# Reading an antibody interface on glutaredoxin

Our target is glutaredoxin: MDMSIEEFIANEVKSNDVVLFMKGTPQFPQCGFSGQVVQILDHLGVGYKGLNVLESAELRNGIKTFSNWPTIPQLYVKGEFVGGCDIVREMFQAGELQQLLSEKGVAVAA

Our starting antibody Fv, numbered sequentially along each chain, is: VH: QVQLVQSGAEVKKPGASVKVSCKAFGYTFTNHLIHWVRQAPGQGLEWVGWIYPIFGTTRYAQKFQGRVTMTRDTSISTAYMELSRLRSDDTAVYYCARRIGGNGYGLASWGQGTMVTVSS VL: DIQMTQSPSSVSASVGDRVTIACQASQYIEDVLNWYQQRPGKAPQLLIYAADTLHSGVPSRFSGSGSGTDFTLTINSLQPEDFATYYCQQAGESPLTFGGGTKLEIK

Co-folded model of the target and the binder:
């Protein structure tokens, strides 16, 4: 069952409410930028799927082409590209990330 | 080819406002930050702020807070920077520049610059 | 704010020379440091991002190194088109700040 990496990525972002492409895993982030996004999502109590790009060069290169965003991490909400670490952090600090999640119907902890 | 095309030069008097446009070609406009950077004659580069077109989110350098407004029109792939209450020391070339990645990625594409001259 | 100090402010060199430009951040910025080239009358162009990664299309004679607070741009075997002003820029925290520039002049 071979999909192109582009098809795989499209399916993952479409079929999961929140997807984080990251270096490492949510339990063991491998870079500070990925870890910051994990901390934000964990603080908000958002369920998400973490995909570790370090385990696949094809995935790491594919996600950069897919979003036309050359860096990791990358956050998707309801199939929509949100941004990398600095955008997510800025939006979180301003309450804008929380508003986006609410508007998209993504459950967060009370 | 990625291209950022800016509006033409402006001459303004102190106290006026200026609005510079930056039209984007060759990429998905909504997914990339547009930064604004200015350069006074014979001087270095100074960051003014950025806009993230997908959400309209903005951040401004403290020096410009309250005087600068960055907006965009996603239907025509255009970003705008408006600077009000102009002073002579606002005379500079104003550049828009695209950042296509997160932290650590540079400003990969630059507009040609818009000269704004503030004189009495 | 993070201040970026470049040295030297200008340097004279000949075609074929090796030139090194230094940039120092007032605070730790890891590797979030970019280098730009600006030719007279032109917009800046990105050379290097993330301290040591060449931007697409940049000749291999350009290289970057460093981390933390001390960074270096090296140009090996200078070409006529390399005579320009070079700026470093930190993107580790807001506001983004640039070094004062280094003007590279032909001897």
């Amino acid at each position: 069952m071979d999909m192109s990496i582009e098809e795989f990525i499209a399916n993952e972002v479409k079929s999961n409410d929140v997807v984080l492409f990251m270096k490492g895993t949510p339990q063991f982030p491998q870079c500070g930028f990925s870890g910051q996004v994990v901390q934000i999502l964990d603080h908000l109590g958002v369920g998400y799927k973490g995909l570790n790009v370090l385990e696949s060069a094809e995935l790491r290169n594919g996600i950069k082409t897919f979003s036309n965003w050359p860096t990791i991490p990358q956050l998707y909400v309801k199939g929509e590209f949100v941004g990398g670490c600095d955008i997510v952090r800025e939006m979180f600090q301003a309450g804008e990330l929380q508003q986006l999640l609410s508007e998209k119907g993504v459950a967060v902890a009370a | 080819q990625v291209q950022l095309v800016q509006s033409g030069a402006e001459v303004k008097k102190p106290g006026a406002s200026v609005k510079v446009s930056c039209k984007a070609f060759g990429y998905t406009f909504t997914n990339h930050l547009i930064h604004w950077v200015r350069q006074a004659p014979g001087q270095g580069l100074e960051w003014v702020g950025w806009i993230y077109p997908i959400f309209g989110t903005t951040r401004y350098a403290q020096k410009f807070q309250g005087r600068v407004t960055m907006t965009r029109d996603t239907s025509i792939s255009t970003a705008y920077m408006e600077l009000s209450r102009l002073r002579s020391d606002d005379t500079a070339v104003y550049y828009c520049a695209r950042r296509i990645g997160g932290n650590g990625y540079g400003l990969a594409s630059w507009g040609q610059g818009t000269m704004v001259t503030v004189s009495s | 704010d993070i201040q970026m100090t470049q040295s030297p402010s200008s340097v004279s060199a000949s075609v074929g020379d090796r030139v090194t430009i230094a940039c120092q951040a007032s605070q730790y910025i890891e590797d979030v440091l970019n280098w730009y080239q600006q030719r007279p009358g032109k917009a800046p162009q990105l050379l290097i991002y993330a301290a040591d990664t060449l931007h697409s299309g940049v000749p291999s004679r350009f290289s970057g190194s460093g981390s933390g607070t001390d960074f270096t741009l090296t140009i090996n075997s200078l070409q006529p088109e390399d005579f320009a002003t070079y700026y470093c820029q930190q993107a580790g925290e807001s506001p983004l700040t640039f070094g004062g520039g280094t003007k590279l002049e032909i001897k």

Every structure and binding effect we discuss here is computed rather than measured.

## The VH CDR3 loop and its base

Round 1 is VH Arg98Ser, at the base of CDR3, where the arginine makes no lasting contact with the target. Of the two, the starting baseline and the variant, the baseline is predicted to bind far better. The variant has no reliable bound structure, so contacts cannot tell us why. Perhaps the arginine supports the loop's shape.

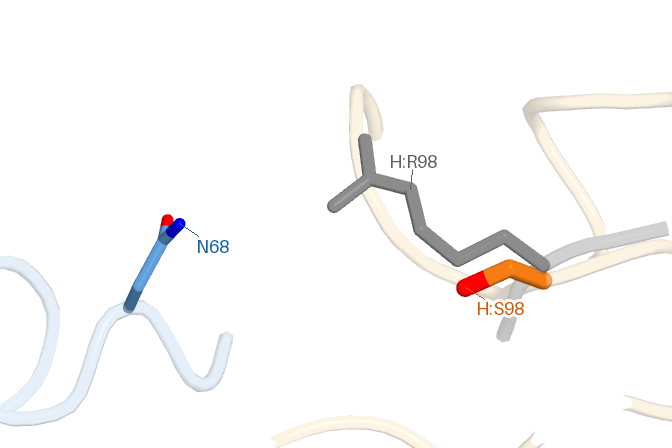
VH Arg98Ser near target Asn68, with the old side chain in gray, the new one in orange and the target in blue. In every panel, a dashed line is a polar contact in that particular model; a bond that most other predictions lack is treated as absent in the text.

Round 2 is VH Gly101Leu, at a glycine that brushes target Trp69, Pro70 and Thr71. The prediction is strongly unfavorable, and we keep the glycine. The variant cannot be placed on the target with confidence. A leucine may need more room than this spot offers, or resist a backbone turn that glycine makes easily.

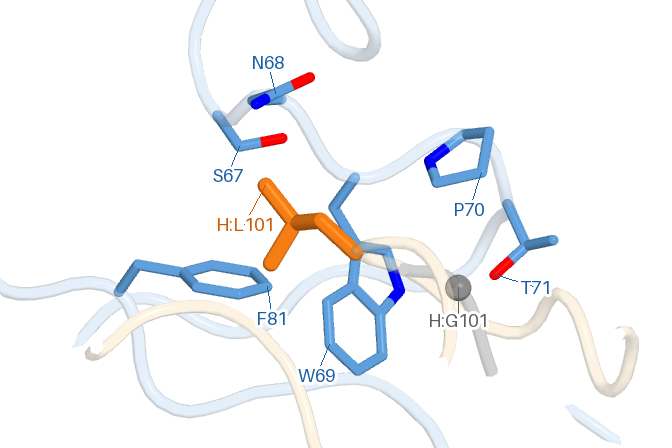
VH Gly101Leu, laid onto the baseline's pose, beside target Trp69, Pro70 and Thr71.

Round 3 is VH Leu33Met/Gly102Asn. The CDR1 leucine rests against target Ile87, and the glycine's backbone hydrogen-bonds to target Thr71. With this pair, predicted binding weakens, so the baseline stays. No trustworthy pose emerges, and we cannot divide the cost between the two edits.

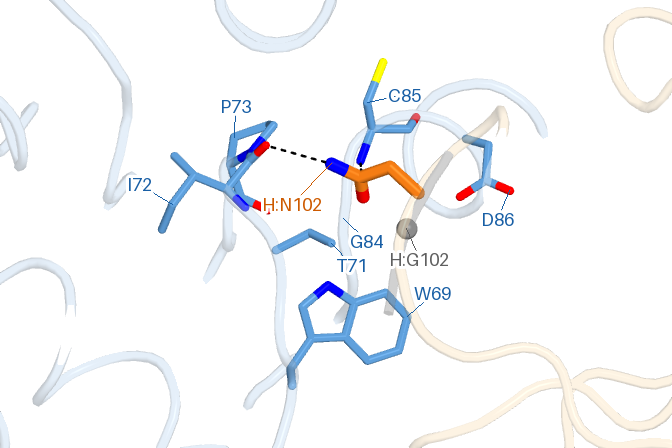
VH Gly102Asn among target Trp69, Thr71 and Asp86.

## VH CDR2, its neighbors and the acidic rim

Round 4 combines VH Thr57Val/VL Ser94Arg. The threonine, in VH CDR2, only grazes target Glu96, and the serine, in VL CDR3, has no regular partner. Between baseline and variant, the better predicted binder is the variant, and both edits carry forward.

VH Val57 now packs against target Glu96, and VL Arg94 forms a salt bridge with target Glu90. Elsewhere, VH Thr28 settles against target Asn68 and the VH Asn103 backbone bonds to target Asp86, while VH Gly102 loses its bond to target Thr71. A positive charge plausibly suits this acidic helical surface, but the valine's packing may matter too.

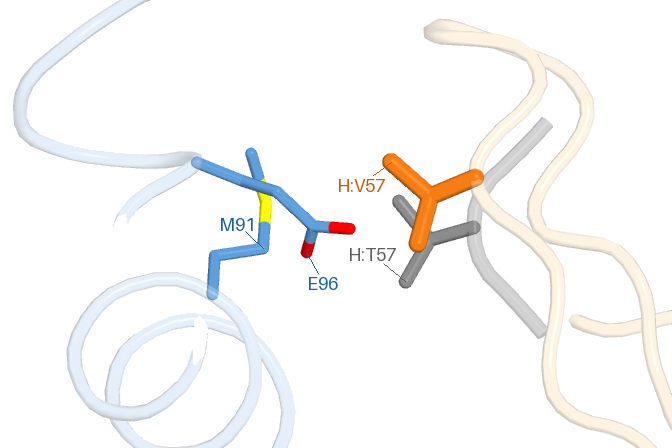
VH Thr57Val beside target Met91 and Glu96.

Round 5 is VH Phe55Tyr. The phenylalanine lies on a hydrophobic patch made of target Val82, Met91 and Leu100. The edit is computed to be favorable, and it joins the baseline. The ring keeps that patch, adds packing against target Glu80, and gains hydrogen bonds to that glutamate and the target Phe81 backbone. VH Trp50 also comes to rest on target Glu90. Tyrosine probably fits because this greasy patch has a polar edge that a hydroxyl can reach.

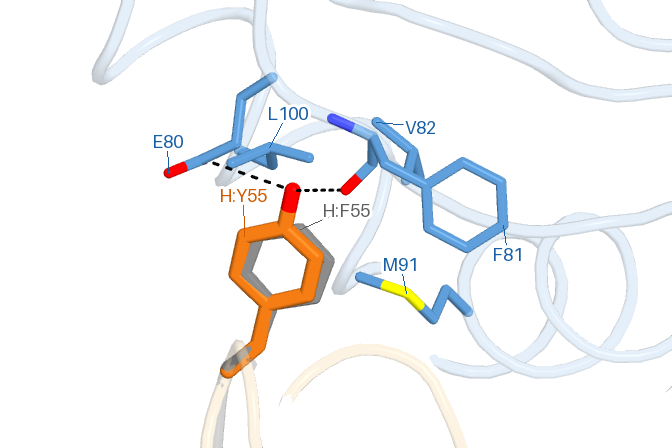
VH Phe55Tyr with target Glu80, Phe81, Val82, Met91 and Leu100.

Round 6 takes us next door to CDR1, with VH Thr28Val/Leu33Ala. The threonine packs against and hydrogen-bonds to target Asn68, and the leucine covers target Ile87. With these edits, modelled binding weakens sharply, and we keep neither.

The valine still touches target Asn68 but makes no hydrogen bonds to it, and the alanine falls short of the target. VH Trp50 picks up target Ile87, while VH Ile54 and Tyr55 let go of target Glu80. Losing either the hydroxyl or the leucine's bulk could be responsible.

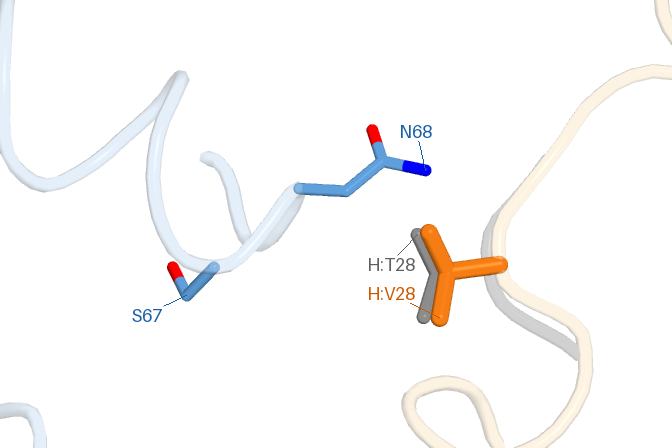
VH Thr28Val next to target Ser67 and Asn68.

Round 7 is VH Val57Arg, replacing the valine that leans on target Glu96. Of the two designs, the baseline is expected to bind far better, so valine stays. An arginine near a glutamate sounds attractive, yet no dependable complex appears. One possibility is that a long cation crowds VH Arg59, which already pairs with target Glu90 and Glu96.

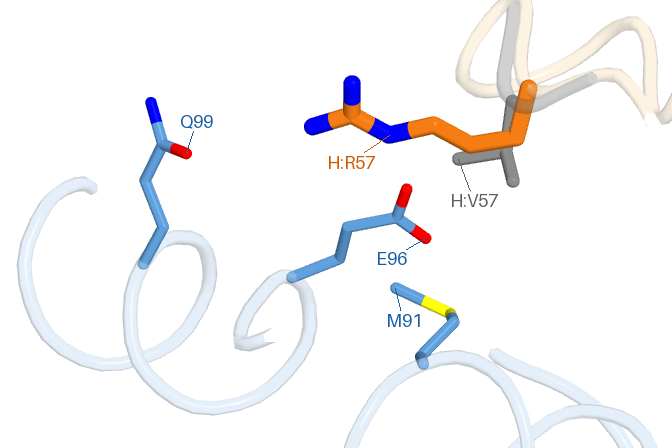
VH Val57Arg near target Met91, Glu96 and Gln99.

Round 8 is VH Tyr52Gln/Tyr55Phe. VH Tyr52 hydrogen-bonds to the target Val82 backbone and packs against target Val82 and Ile87, while VH Tyr55 spans the hydrophobic patch and its polar edge. The computed effect is strongly unfavorable, and both tyrosines remain.

The glutamine preserves the backbone bond but loses the packing, and the phenylalanine holds only target Val82 and Leu100. The antibody shifts, and VH Thr28 leaves target Asn68. The drop exceeds what undoing round 5 would suggest, so the ring at VH position 52 probably matters in its own right.

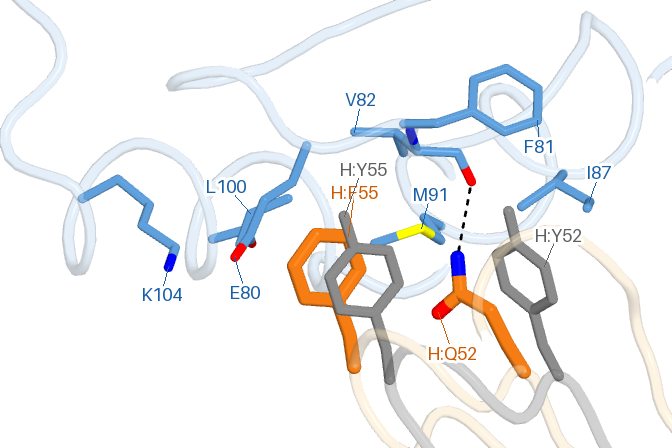
VH Tyr52Gln/Tyr55Phe facing target Glu80, Val82, Ile87 and Leu100.

## VH CDR3 between target Trp69 and Asp86

Round 9 is VH Gly102Tyr, where the glycine lightly touches target Trp69, Thr71 and Asp86. With tyrosine here, predicted binding weakens, and the baseline stands. The new ring packs against target Asp86, but VH Asn103 stops doing so. The added bulk seems to trade one contact for another, perhaps at some cost to the loop's shape.

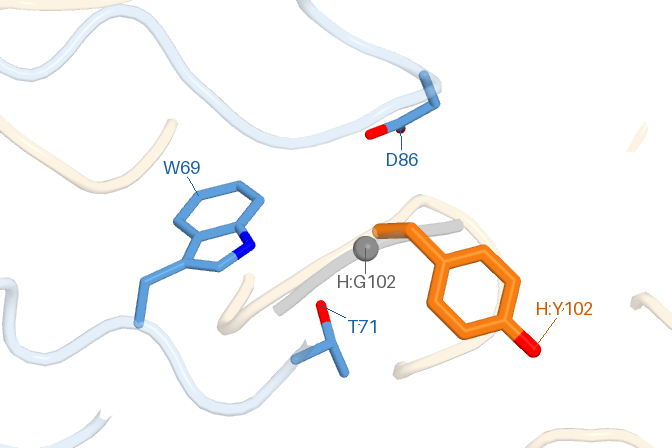
VH Gly102Tyr beside target Trp69, Thr71 and Asp86.

Round 10 is VH Asn103Gly/VL Arg94Ser. The asparagine sits against target Asp86, and the arginine pairs with target Glu90. Comparing the two designs, the prediction prefers the baseline by a wide margin, and we keep it. The glycine offers a backbone hydrogen bond to target Asp86 without the packing, and the serine hardly reaches target Glu90. Both edits withdraw side chains from the acidic helix, so either may contribute.

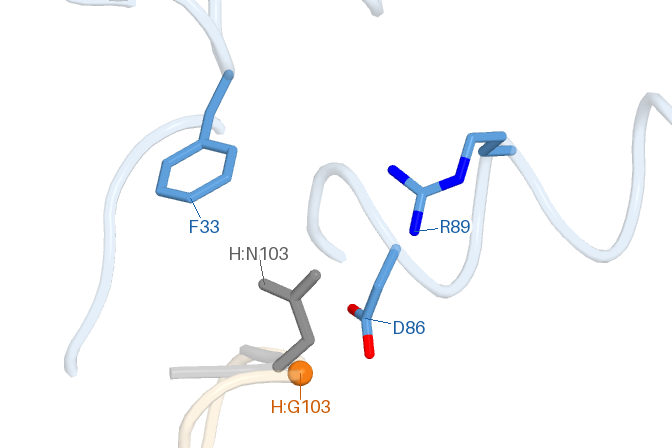
VH Asn103Gly with target Phe33, Asp86 and Arg89.

Round 11 is VH Asn31Tyr/Gly101Ser. The CDR1 asparagine bonds to the target Ser67 backbone and contacts target Phe81, while the glycine skims target Trp69 and Pro70. This pair is predicted to be highly unfavorable, and we set it aside.

The tyrosine loses both of the asparagine's contacts and only grazes target Trp69. The serine packs against that tryptophan, and VH Thr28 disengages from target Asn68. Extra bulk at either position may unseat CDR1.

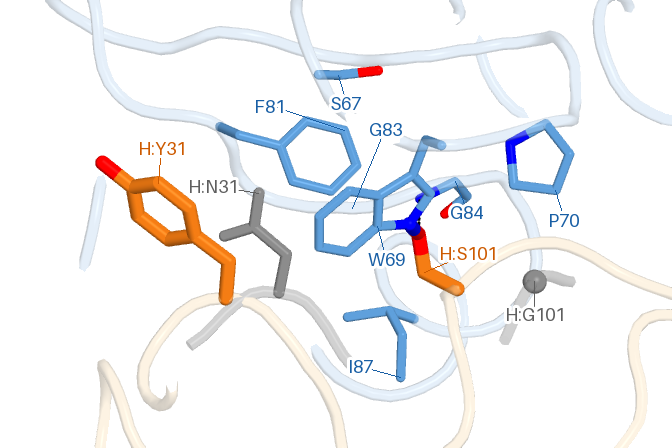
VH Asn31Tyr/Gly101Ser around target Ser67, Trp69, Pro70 and Phe81.

Round 12 is VH Tyr55Phe/Gly101Glu. The tyrosine bonds to target Glu80 and Phe81 beside its hydrophobic patch, and the glycine lies by target Trp69 and Pro70. With both edits, computed binding falls steeply, leaving the baseline unchanged.

The phenylalanine keeps the patch but loses the hydrogen bonds. The glutamate presses on target Trp69 and Pro70 and brings negative charge close to target Asp86, while VH Asn103 and Tyr105 lose packing. Repulsion and crowding likely add to the cost of the missing hydroxyl.

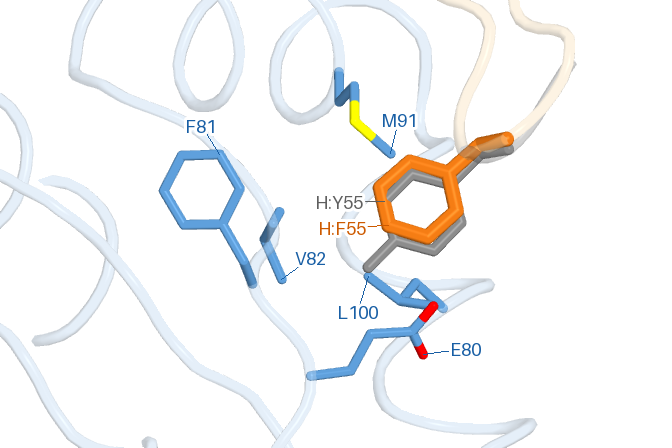
VH Tyr55Phe against target Glu80, Phe81, Val82, Met91 and Leu100.

## Along the target strand from Glu80 to Gly83

Round 13 is VH Tyr55Leu, replacing the ring that contacts target Glu80, Phe81, Val82, Met91 and Leu100. Of the two, the better predicted binder is the baseline, which we retain. The leucine reaches target Met91 and Leu100 but none of the strand, and VH Trp50 slips off target Glu90. Hydrophobicity apparently does only part of the job without tyrosine's reach and hydroxyl.

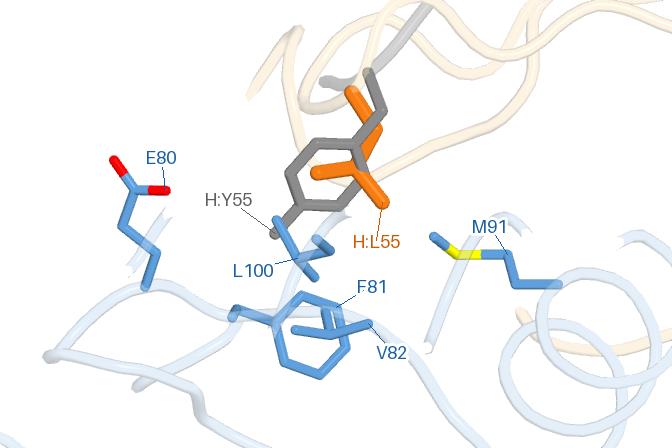
VH Tyr55Leu near target Glu80, Val82, Met91 and Leu100.

Round 14 is VH Tyr52Phe/Gly101Ile. The tyrosine bonds to the target Val82 backbone and lies on target Val82 and Ile87; the glycine just meets target Trp69 and Pro70. The modelled effect is very unfavorable, and neither edit is kept. There is no credible pose to inspect. A branched side chain at VH position 101 recalls round 2, though the lost hydroxyl may also count.

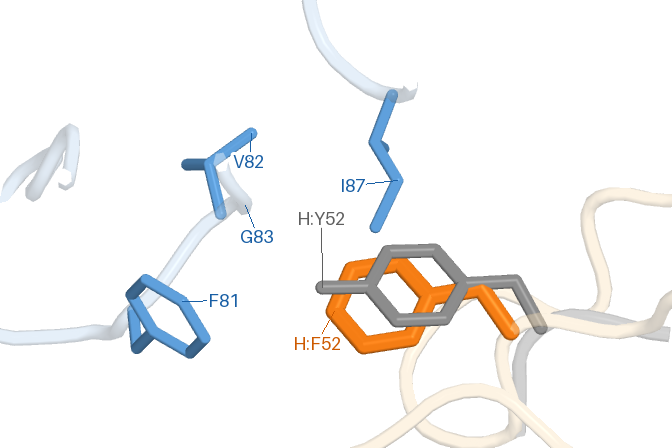
VH Tyr52Phe beside target Phe81, Val82, Gly83 and Ile87.

Round 15 is VH Ile54Lys/VL Leu96Tyr. The isoleucine rests on target Glu80, and the leucine, in VL CDR3, has no consistent target contact. With these edits, predicted binding improves, and the variant becomes our baseline.

The lysine still packs against target Glu80 and adds a hydrogen bond to the target Phe81 backbone, while the tyrosine just brushes target Glu90. VH Gly102 regains its bond to target Thr71, and VH Thr28 releases target Asn68. Lysine's long stem and charged tip plausibly suit this acidic strand edge, but we cannot credit either edit alone.

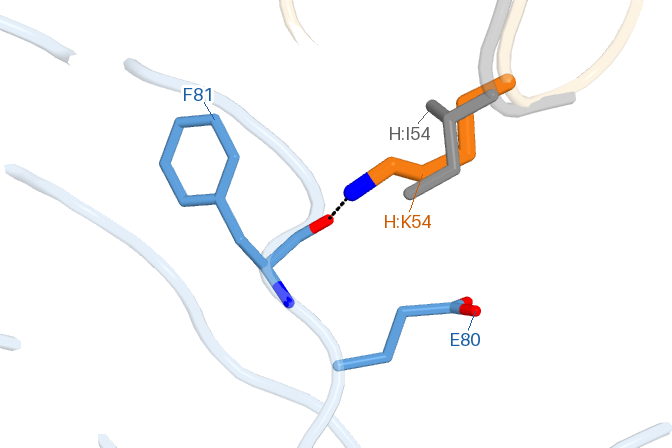
VH Ile54Lys alongside target Glu80 and Phe81.

Round 16 is VH Asn31Gly/Tyr52Phe. These residues hydrogen-bond to the target backbone at Ser67 and Val82 respectively, and the tyrosine also covers target Val82 and Ile87. Between this variant and the baseline, the baseline is computed to bind far better, and it stays.

Both bonds disappear. The glycine merely skims target Trp69, and the phenylalanine keeps only target Ile87. VH Lys54 and Tyr55 lose hydrogen bonds to the strand as well, which suggests that these neighboring contacts depend on one another.

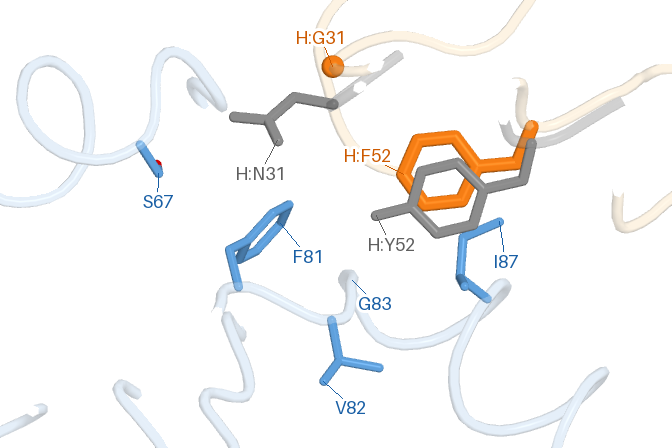
VH Asn31Gly/Tyr52Phe with target Ser67, Phe81, Val82 and Ile87.

Round 17 is VH Tyr55Asp/Gly102Glu. The tyrosine bonds to target Glu80 and covers the hydrophobic patch, and the glycine's backbone bonds to target Thr71. The prediction is heavily unfavorable, so the baseline holds. No convincing bound arrangement is found. We can suspect the lost ring, and repulsion from new acids placed near target Glu80 and Asp86.

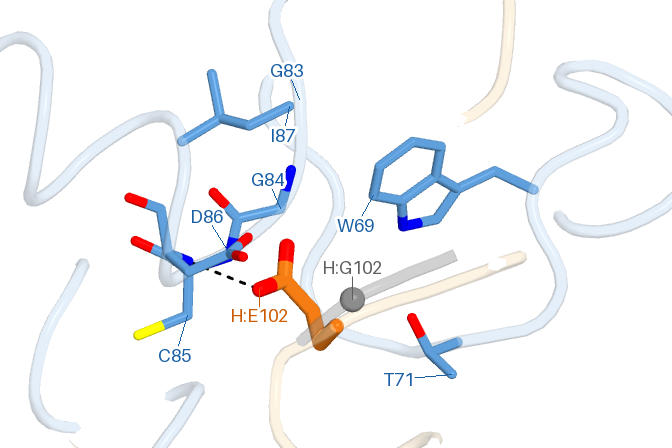
VH Gly102Glu among target Trp69, Thr71, Asp86 and Ile87.

## The interface as a whole

The best design overall is the round 15 variant, carrying VH Ile54Lys/Phe55Tyr/Thr57Val and VL Ser94Arg/Leu96Tyr. It is predicted to bind far better than the start, and its interface is modelled with confidence.

Its sequence is: VH: QVQLVQSGAEVKKPGASVKVSCKAFGYTFTNHLIHWVRQAPGQGLEWVGWIYPKYGVTRYAQKFQGRVTMTRDTSISTAYMELSRLRSDDTAVYYCARRIGGNGYGLASWGQGTMVTVSS VL: DIQMTQSPSSVSASVGDRVTIACQASQYIEDVLNWYQQRPGKAPQLLIYAADTLHSGVPSRFSGSGSGTDFTLTINSLQPEDFATYYCQQAGERPYTFGGGTKLEIK

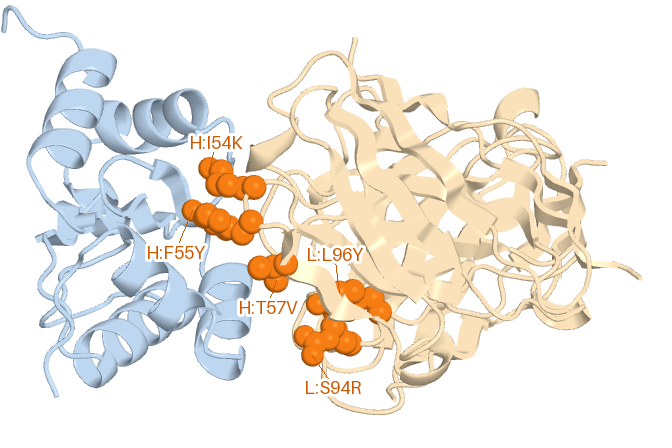
The whole final complex, with the target in pale blue, the antibody in pale orange and the side chains that differ from the start as orange spheres.

So what does glutaredoxin want from a binder? Along its strand, the predictions favor side chains that both pack and hydrogen-bond. The clearest case is VH Tyr55, which links target Glu80 to the patch of Val82, Met91 and Leu100. VH Tyr52 and Lys54 bond to the strand's backbone, although their support comes from paired edits. Nearby, VH Leu33 supplies hydrophobic bulk against target Ile87.

On the acidic helices, the favored design places positive charge at particular spots: VH Arg99 at target Asp86, VH Arg59 at target Glu90 and Glu96, and VL Arg94 at target Glu90. VH Asn103 and the compact VH Val57 add packing. Along target Ser67 to Thr71, it uses polar VH Asn31 and His32, aromatic VH Tyr105, and glycines at VH positions 101 and 102.

The predictions argue against enlarging those glycines, bringing acids toward target Glu80 or Asp86, and stripping the ring or hydroxyl from VH Tyr52 or Tyr55. They also disfavor arginine at VH position 57, despite the acid nearby, and favor keeping VH Arg98 even though it has no steady hold on the target.